Biochemist: The target is protein yeeZ from Alteromonadaceae.

Target sequence: MIKRISIVGCGWLGMPLAKSLLGQGYHVLGSKRHNEELAELSAAGIEAYRLELNPQLDSDNIDALLNSDLLIINIPPGRKTNTAEFHIAQISNLLAAAKRQGLKKVLFVSSTSVYGPMQGVVDESSPRLPETTSGKALKQIEDELINDAYFDASILRFSGLVGGQRKPGRFLSGKTVSGPSSPINIIHRSDCIKIISQIIKRDCWGETFNASADLHPTKQTFYQLAAEQLGLAAPNFVDGTASNKVIANNKLKASLNFQFTYPDPMAWLQDNIEEAE

Starting minibinder sequence: NSGNKEELFEIAFDLFMLLEEDDGSKEDVEDYIEELKPFISDSVYEELMSLVESGNSEEAIDALQEIISFL

Computed backbone of the complex, before any changes:
Amino acid sequence: MIKRISIVGCGWLGMPLAKSLLGQGYHVLGSKRHNEELAELSAAGIEAYRLELNPQLDSDNIDALLNSDLLIINIPPGRKTNTAEFHIAQISNLLAAAKRQGLKKVLFVSSTSVYGPMQGVVDESSPRLPETTSGKALKQIEDELINDAYFDASILRFSGLVGGQRKPGRFLSGKTVSGPSSPINIIHRSDCIKIISQIIKRDCWGETFNASADLHPTKQTFYQLAAEQLGLAAPNFVDGTASNKVIANNKLKASLNFQFTYPDPMAWLQDNIEEAE
Amino acid sequence: NSGNKEELFEIAFDLFMLLEEDDGSKEDVEDYIEELKPFISDSVYEELMSLVESGNSEEAIDALQEIISFL
């Protein structure tokens, strides 16, 4: 039974995730890169440790941080070296430390960027052909976890993350962009947290899930409304290269019996809901 | 290629969302700028990095928006 959860990467998603898990009765251990950030974790009730992966472990107490039943790895891609090898080394060093602690359950927060420039409906059986440095690193880390019989690991591939104080309406406001008919693939932060909680509650380990909202409005429809909601100029769409890539979530919904709070990105925009952190 | 533009758009989206965060990690923002580096000129990369390093997040957002206007 999972009682203690380590979160490496207590940032924009990781902090509200930690708070949610605390509210559900878990003991949460968390990390930040810098000592001055630890007080924030402690004030939220998180057992706080400094950890920097450069790419070697530099921590005040890695053994205590990893003294748990579950490790959630939520480290964003893209480091100063801009190489897949650096990202892979960071995660490999963390996983080696987890093995030394006897920690077997891992949740790896990945991204749909592992699929690369696919067209059509993309599910978890689709080829992974990433073209970005972060996508290549994520693919290799996923493979390391999937192929390592020591870990009882699940992979969670999020599409574009929205929610909190982030407001997409400024993103394209007043700009000339192409691909008005391209579907968007996003997921709200609160649904990301609910999915993680459901993986834990349903004991869904050794699985890979796409996580994206049910509906995929067009780029034009979504960003026009998003700009209008902020009182900003709408984007100017021109003919050009379009995508029809749609991230399927059917496995997630079936395996977790999951219902999205925000299944429709358009409805979320219209509600104009201010969200707690 | 439409695929490369879509991935660049996704990276730019993530970076934009991170830049709008009031207390976002500077290191995380820099990592996403590194992700963009193969898709932008050296001068645009140096401008973005300089703006973020000096705490000028609003100017960095403006620069990013100019990049995406060609996608």

Structural biologist: All structures and effects on binding here are a prediction model's estimates, not measurements.

Biochemist: What does the first candidate, S2I/D22K, do?

Structural biologist: Binder Ser2 rests against target Thr241, while Asp22, in a binder loop, has no steady partner. The candidate ranks higher and becomes the parent sequence. Ile2 spans target Thr241, Ala242 and Ser243, whereas Lys22 stays free. The larger side chain probably helps by covering more of that loop, though neither substitution is isolated.

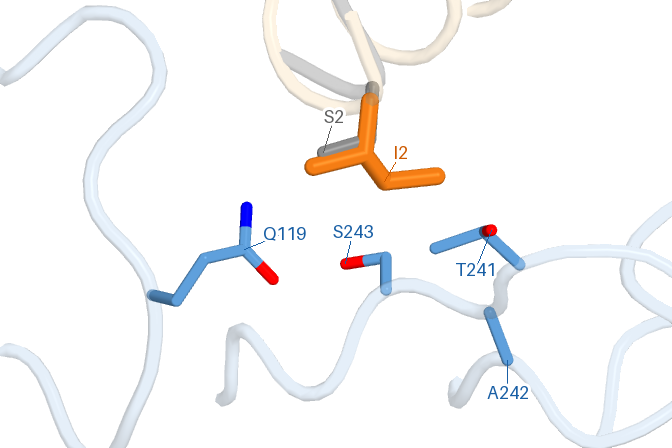
S2I beside target Gln119 and Thr241 to Ser243, with the old side chain gray, the new one orange and target residues blue. Only one of the repeated predictions is pictured each time, with dashes for its possible hydrogen bonds; the description keeps to bonds found in a majority of the models.

Biochemist: And G3W/D31W?

Structural biologist: Binder Gly3 grazes target Pro117, and Asp31 lies against target Gly78 and Arg79. This ranks about level, so the parent stays. Trp3 covers target Pro117 and Gln119, and Trp31 extends to target Pro77, Thr133 and Ser134. Binder Ile2 and Phe13 each lose a partner, perhaps offsetting the added packing.

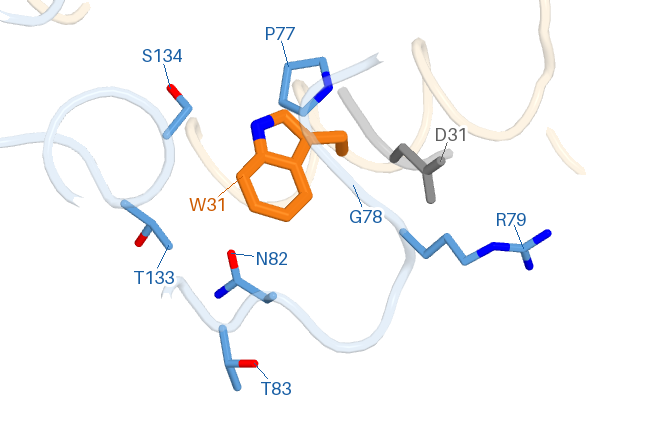
D31W among target Pro77 to Arg79, Thr133 and Ser134.

Biochemist: How about E7R/A12Q/L71A?

Structural biologist: Binder Glu7 and Ala12 meet target Gly116 and Phe171 respectively, and Leu71 brushes target Ser178. The candidate ranks far lower, with no reliable binding arrangement predicted. Glutamine might crowd Phe171, but there are no contacts to identify the cause.

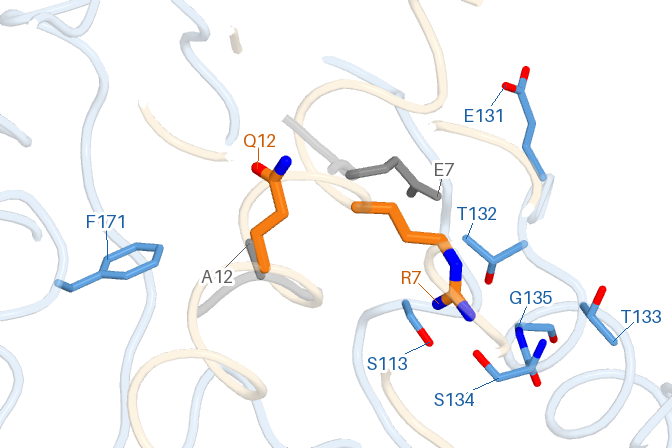
E7R/A12Q overlaid on the parent's pose, near target Glu131 to Gly135 and Phe171.

Biochemist: What happens with A12G/F16M?

Structural biologist: Binder Ala12 and Phe16 both touch target Phe171, and Phe16 also meets target Arg170. This pair ranks lower. Gly12 hardly reaches Phe171, Met16 loses Arg170, and binder Glu20 loses its salt bridge to that arginine. Thinner packing is a plausible cause, as is glycine's tendency to loosen helices.

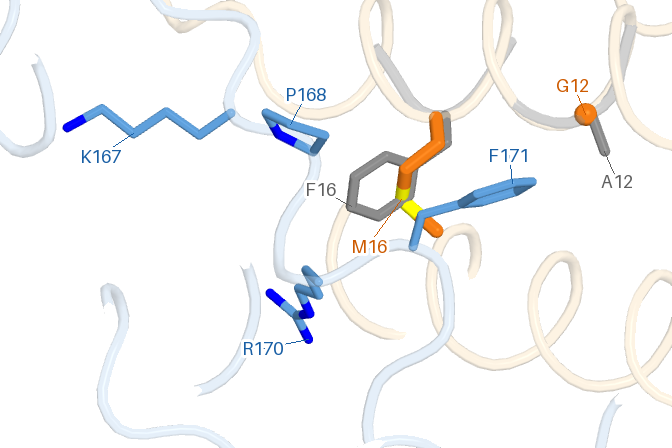
A12G/F16M beside target Lys167, Pro168, Arg170 and Phe171.

Biochemist: And D28S/E35R/I61V?

Structural biologist: Binder Asp28 has no lasting contact, Glu35 hydrogen-bonds to target Ser134, and Ile61 leans on target Arg170. It ranks far lower, and the binder cannot be placed with confidence. Ser134 lies near the start of a helix, where exposed backbone NH groups suit a carboxylate, so arginine is my suspect, though unproven.

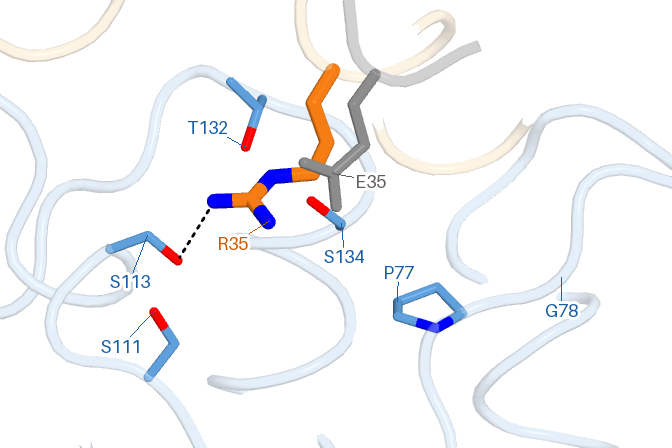
E35R near target Pro77, Gly78, Thr132 and Ser134.

Biochemist: What about E21D/E27Q?

Structural biologist: Binder Glu21 touches target Trp12 and pairs with target Arg166, while Glu27 pairs with target Arg33. The ranking is essentially unchanged, and neither substitution is kept. Asp21 retains its salt bridge but leaves Trp12, and neutral Gln27 gives up its bridge. A new one between binder Glu6 and target Lys219 may compensate.

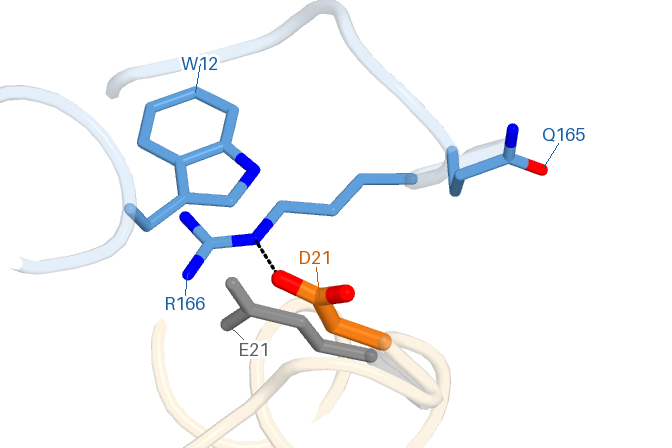
E21D beside target Trp12, Gln165 and Arg166.

Biochemist: How does E27D/E30L/E35D fare?

Structural biologist: In the binder's second helix, Glu27 pairs with target Arg33, Glu30 has no steady partner, and Glu35 bonds to target Ser134. It ranks higher, and all three carry forward. Asp27 bridges target Arg33 and Arg79, while Leu30 stays off the interface. Asp35 keeps its bond, adds one to the Ser134 backbone and touches target Thr132. The shorter acids may position their charges better.

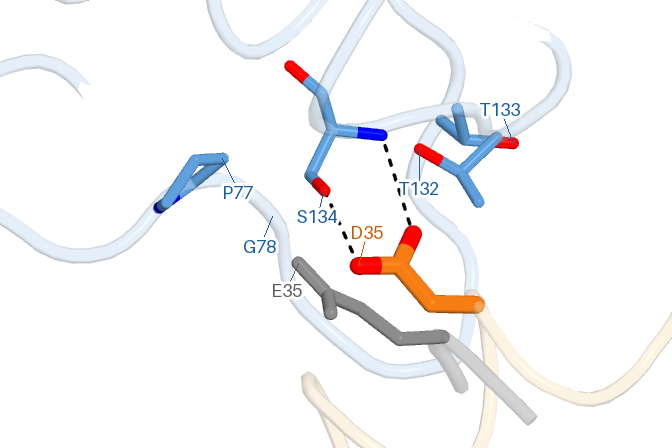
E35D among target Pro77, Gly78 and Thr132 to Ser134.

Biochemist: And G3F/I68L?

Structural biologist: Binder Gly3 skims target Pro117 and Gln119, and Ile68 sits against target Phe171 and Leu172. This one ranks lower. Leu68 loses Leu172, and although Phe3 packs more fully, binder Ile2 and Glu7 shed contacts. Either leucine's different branching or bulk at position 3 could be responsible.

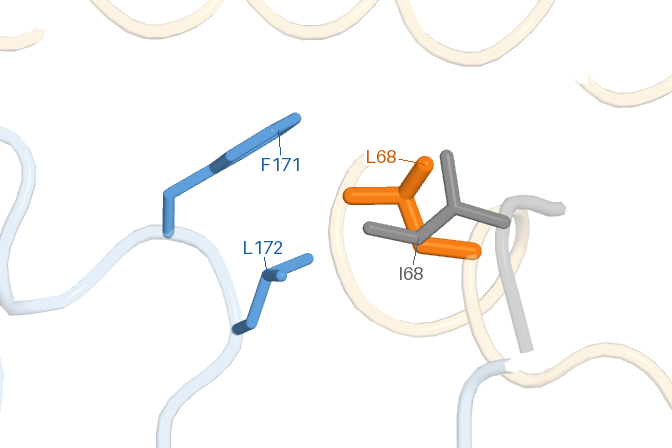
I68L beside target Phe171 and Leu172.

Biochemist: What does E6Q/D28E do?

Structural biologist: Binder Glu6 lies against target Ser243, and Asp28 only just reaches target Pro76. The candidate ranks higher and takes over as the parent sequence. Gln6 adds a hydrogen bond to target Gln119 and contact with target Lys245, while the longer Glu28 settles against Pro76. Together these seem to outweigh a lost salt bridge between binder Glu10 and Lys245.

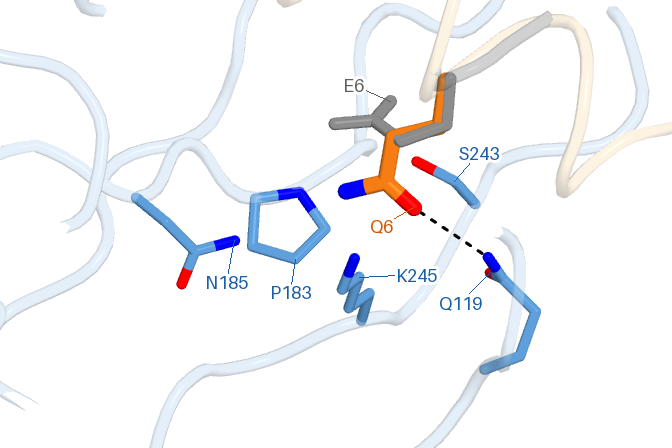
E6Q near target Gln119, Ser243 and Lys245.

Biochemist: And F13M/D27E/D35L?

Structural biologist: Binder Phe13 nestles among target Val162, Pro168, Phe171 and Tyr223. Asp27 pairs with target Arg33, and Asp35 bonds to the backbone of target Thr133 and Ser134. It ranks far lower. Glu27 keeps the salt bridge, but Met13 loses Val162 and Pro168, and Leu35 trades its hydrogen bonds for contact with target Pro77. An underfilled pocket and a missing polar anchor probably both contribute.

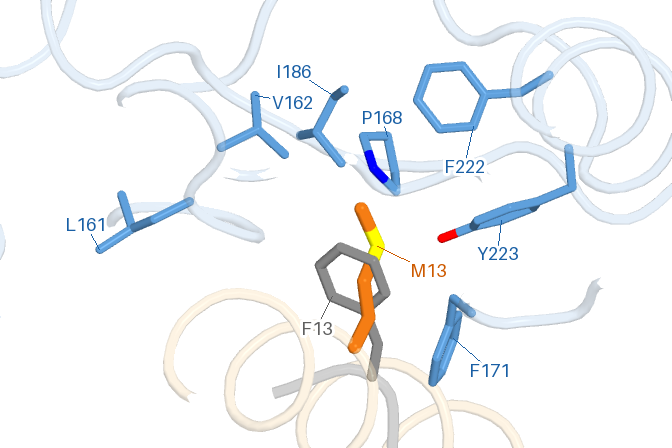
F13M among target Val162, Pro168, Phe171, Ile186 and Tyr223.

Biochemist: What about E10K/I61D?

Structural biologist: Binder Glu10 lightly touches target Asn185 and Lys245, and Ile61 rests on target Arg170. The pair ranks far lower, yielding no trustworthy complex. Lysine might repel Lys245, or aspartate might disrupt the packing of the binder's fourth helix, but both ideas are conjecture.

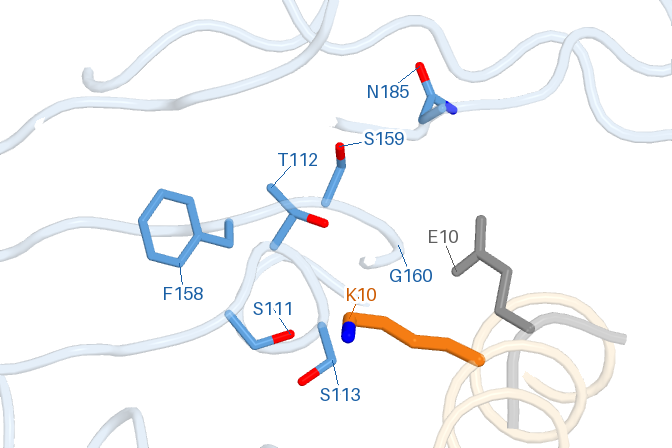
E10K near target Ser111 to Ser113, Phe158 to Gly160 and Asn185.

Biochemist: How does Q6H/E58V compare?

Structural biologist: Binder Gln6 bonds to target Gln119, and Glu58 forms a salt bridge with target Arg170. It ranks lower than the parent. His6 bonds to target Ser243 instead, while Val58 makes no lasting contact. Losing the charge pair is a likely cost, although histidine may share the blame.

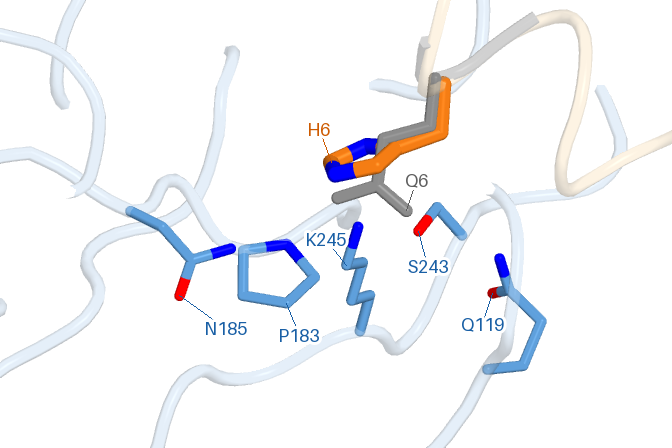
Q6H near target Gln119, Ser243 and Lys245.

Biochemist: And F16H/M49R?

Structural biologist: Binder Phe16 lies against target Arg170 and Phe171, while Met49 has no regular partner. This ranks higher, giving a new parent sequence. His16 keeps both contacts, binder Glu10 regains target Lys245, and the backbone of binder Lys22 bonds to target Gln165. A polar ring may suit a site beside arginine. Arg49 approaches the similarly charged target Arg79, which does not explain a gain.

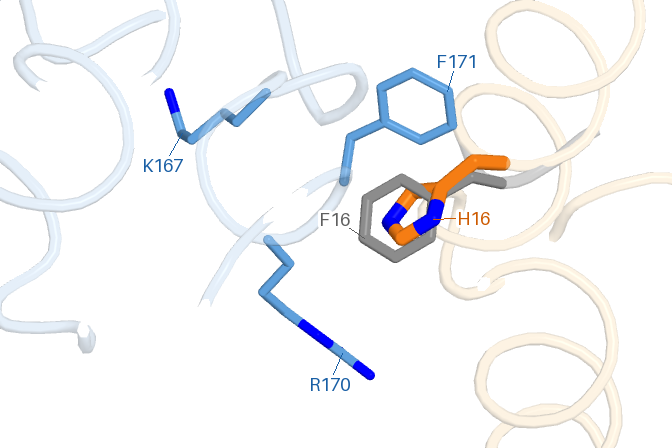
F16H beside target Lys167, Arg170 and Phe171.

Biochemist: What happens with I2V/F9E/K22R?

Structural biologist: Binder Ile2 covers target Gln119 and Thr241 to Ser243, Phe9 meets target Phe171, Leu172, Lys219 and Tyr223, and Lys22 has that backbone bond. The candidate ranks lower. Val2 and Arg22 preserve their contacts, but Glu9 exchanges its packing for a salt bridge to Lys219. That suggests a charge pair cannot replace the aromatic ring here.

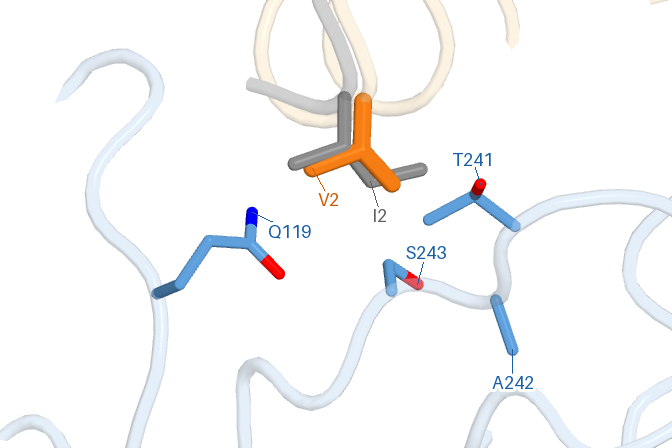
I2V beside target Gln119 and Thr241 to Ser243.

Biochemist: How about L18A/D31G?

Structural biologist: Binder Leu18 grazes target Arg166, while Asp31 touches target Gly78 and bonds to the backbone of target Arg79. It ranks higher, and both substitutions are kept. Ala18 and Gly31 make only glancing contact. Elsewhere, binder Glu28 pairs with Arg166, and the backbones of binder Phe70 and Leu71 bond to target Ser178 and Lys219 respectively. Smaller side chains may let the binder settle differently.

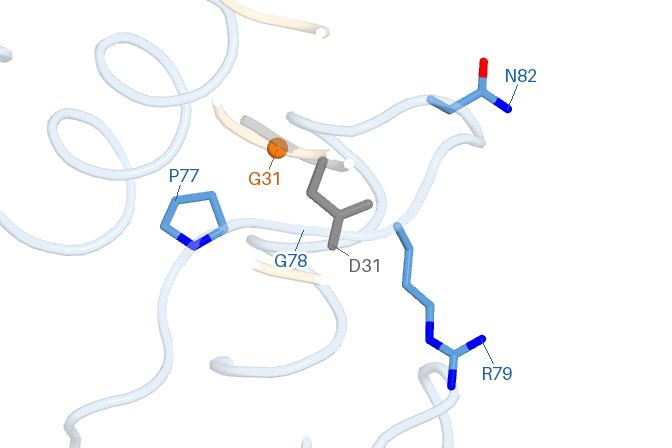
D31G near target Pro77 to Arg79 and Asn82.

Biochemist: And E21V/V52A?

Structural biologist: Binder Glu21 still touches target Trp12 and pairs with target Arg166, while Val52 is off the interface. It ranks about the same, leaving the parent in place. Val21 replaces the salt bridge with packing against target Trp12, Gln165 and Arg166, possibly an even trade. Some contacts near the binder's C-terminus disappear without evident cost.

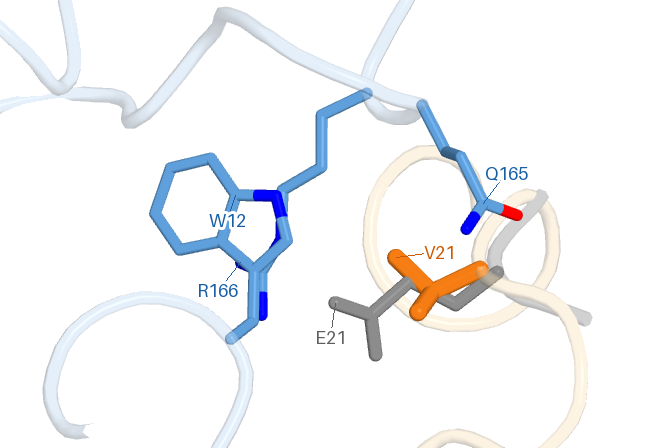
E21V beside target Trp12, Gln165 and Arg166.

Biochemist: What about E21V/S50A?

Structural biologist: Binder Glu21 starts with the same partners, and Ser50 has no steady one. Again the ranking holds level and the parent stays. Val21 packs as before, supporting the inference that this salt bridge is replaceable.

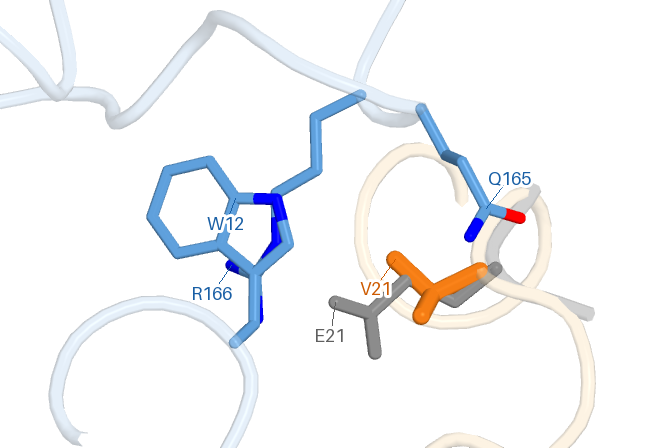
E21V with target Trp12, Gln165 and Arg166.

Biochemist: Which design comes out best overall?

Structural biologist: The one carrying S2I/E6Q/F16H/L18A/D22K/E27D/D28E/E30L/D31G/E35D/M49R. It ranks far higher than the start, and its interface is confidently predicted.

Final sequence: NIGNKQELFEIAFDLHMALEEKDGSKDEVLGYIEDLKPFISDSVYEELRSLVESGNSEEAIDALQEIISFL

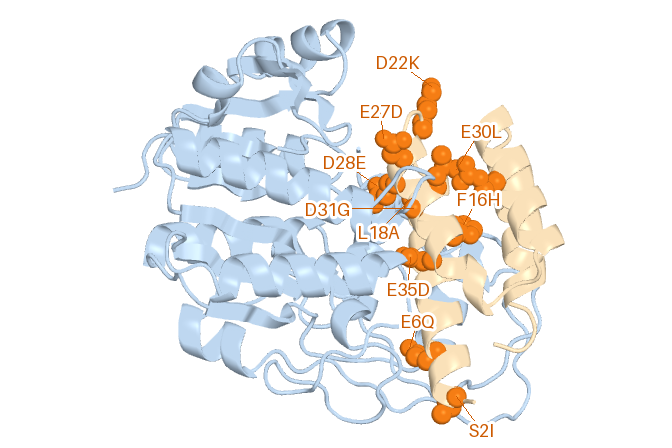
The final complex, with the target pale blue, the binder pale orange and side chains that differ from the start as orange spheres.

Biochemist: So what does this target want from a binder?

Structural biologist: The predictions favor hydrophobic packing around target Phe171, supplied by aromatic Phe9 and Phe13, small Ala12 and branched Ile68 on the binder, with a histidine ring alongside at position 16. A branched hydrophobic residue at binder position 2 suits the target's Thr241 loop.

Around that core, they favor binder acids: Asp35 for the backbone of target Thr133 and Ser134, Asp27 for target Arg33 and Arg79, Glu28 for target Arg166, Glu20 and Glu58 for target Arg170, and Glu10 for target Lys245. Binder positions 21 and 31 tolerate quite different side chains.

Because the substitutions come in groups, individual effects remain inferred. Still, the predictions argue against positive charges at binder positions 7, 10 and 35, removing the acids at 35 and 58, replacing the rings at 9 and 13, or altering Ala12, Ile61 and Ile68.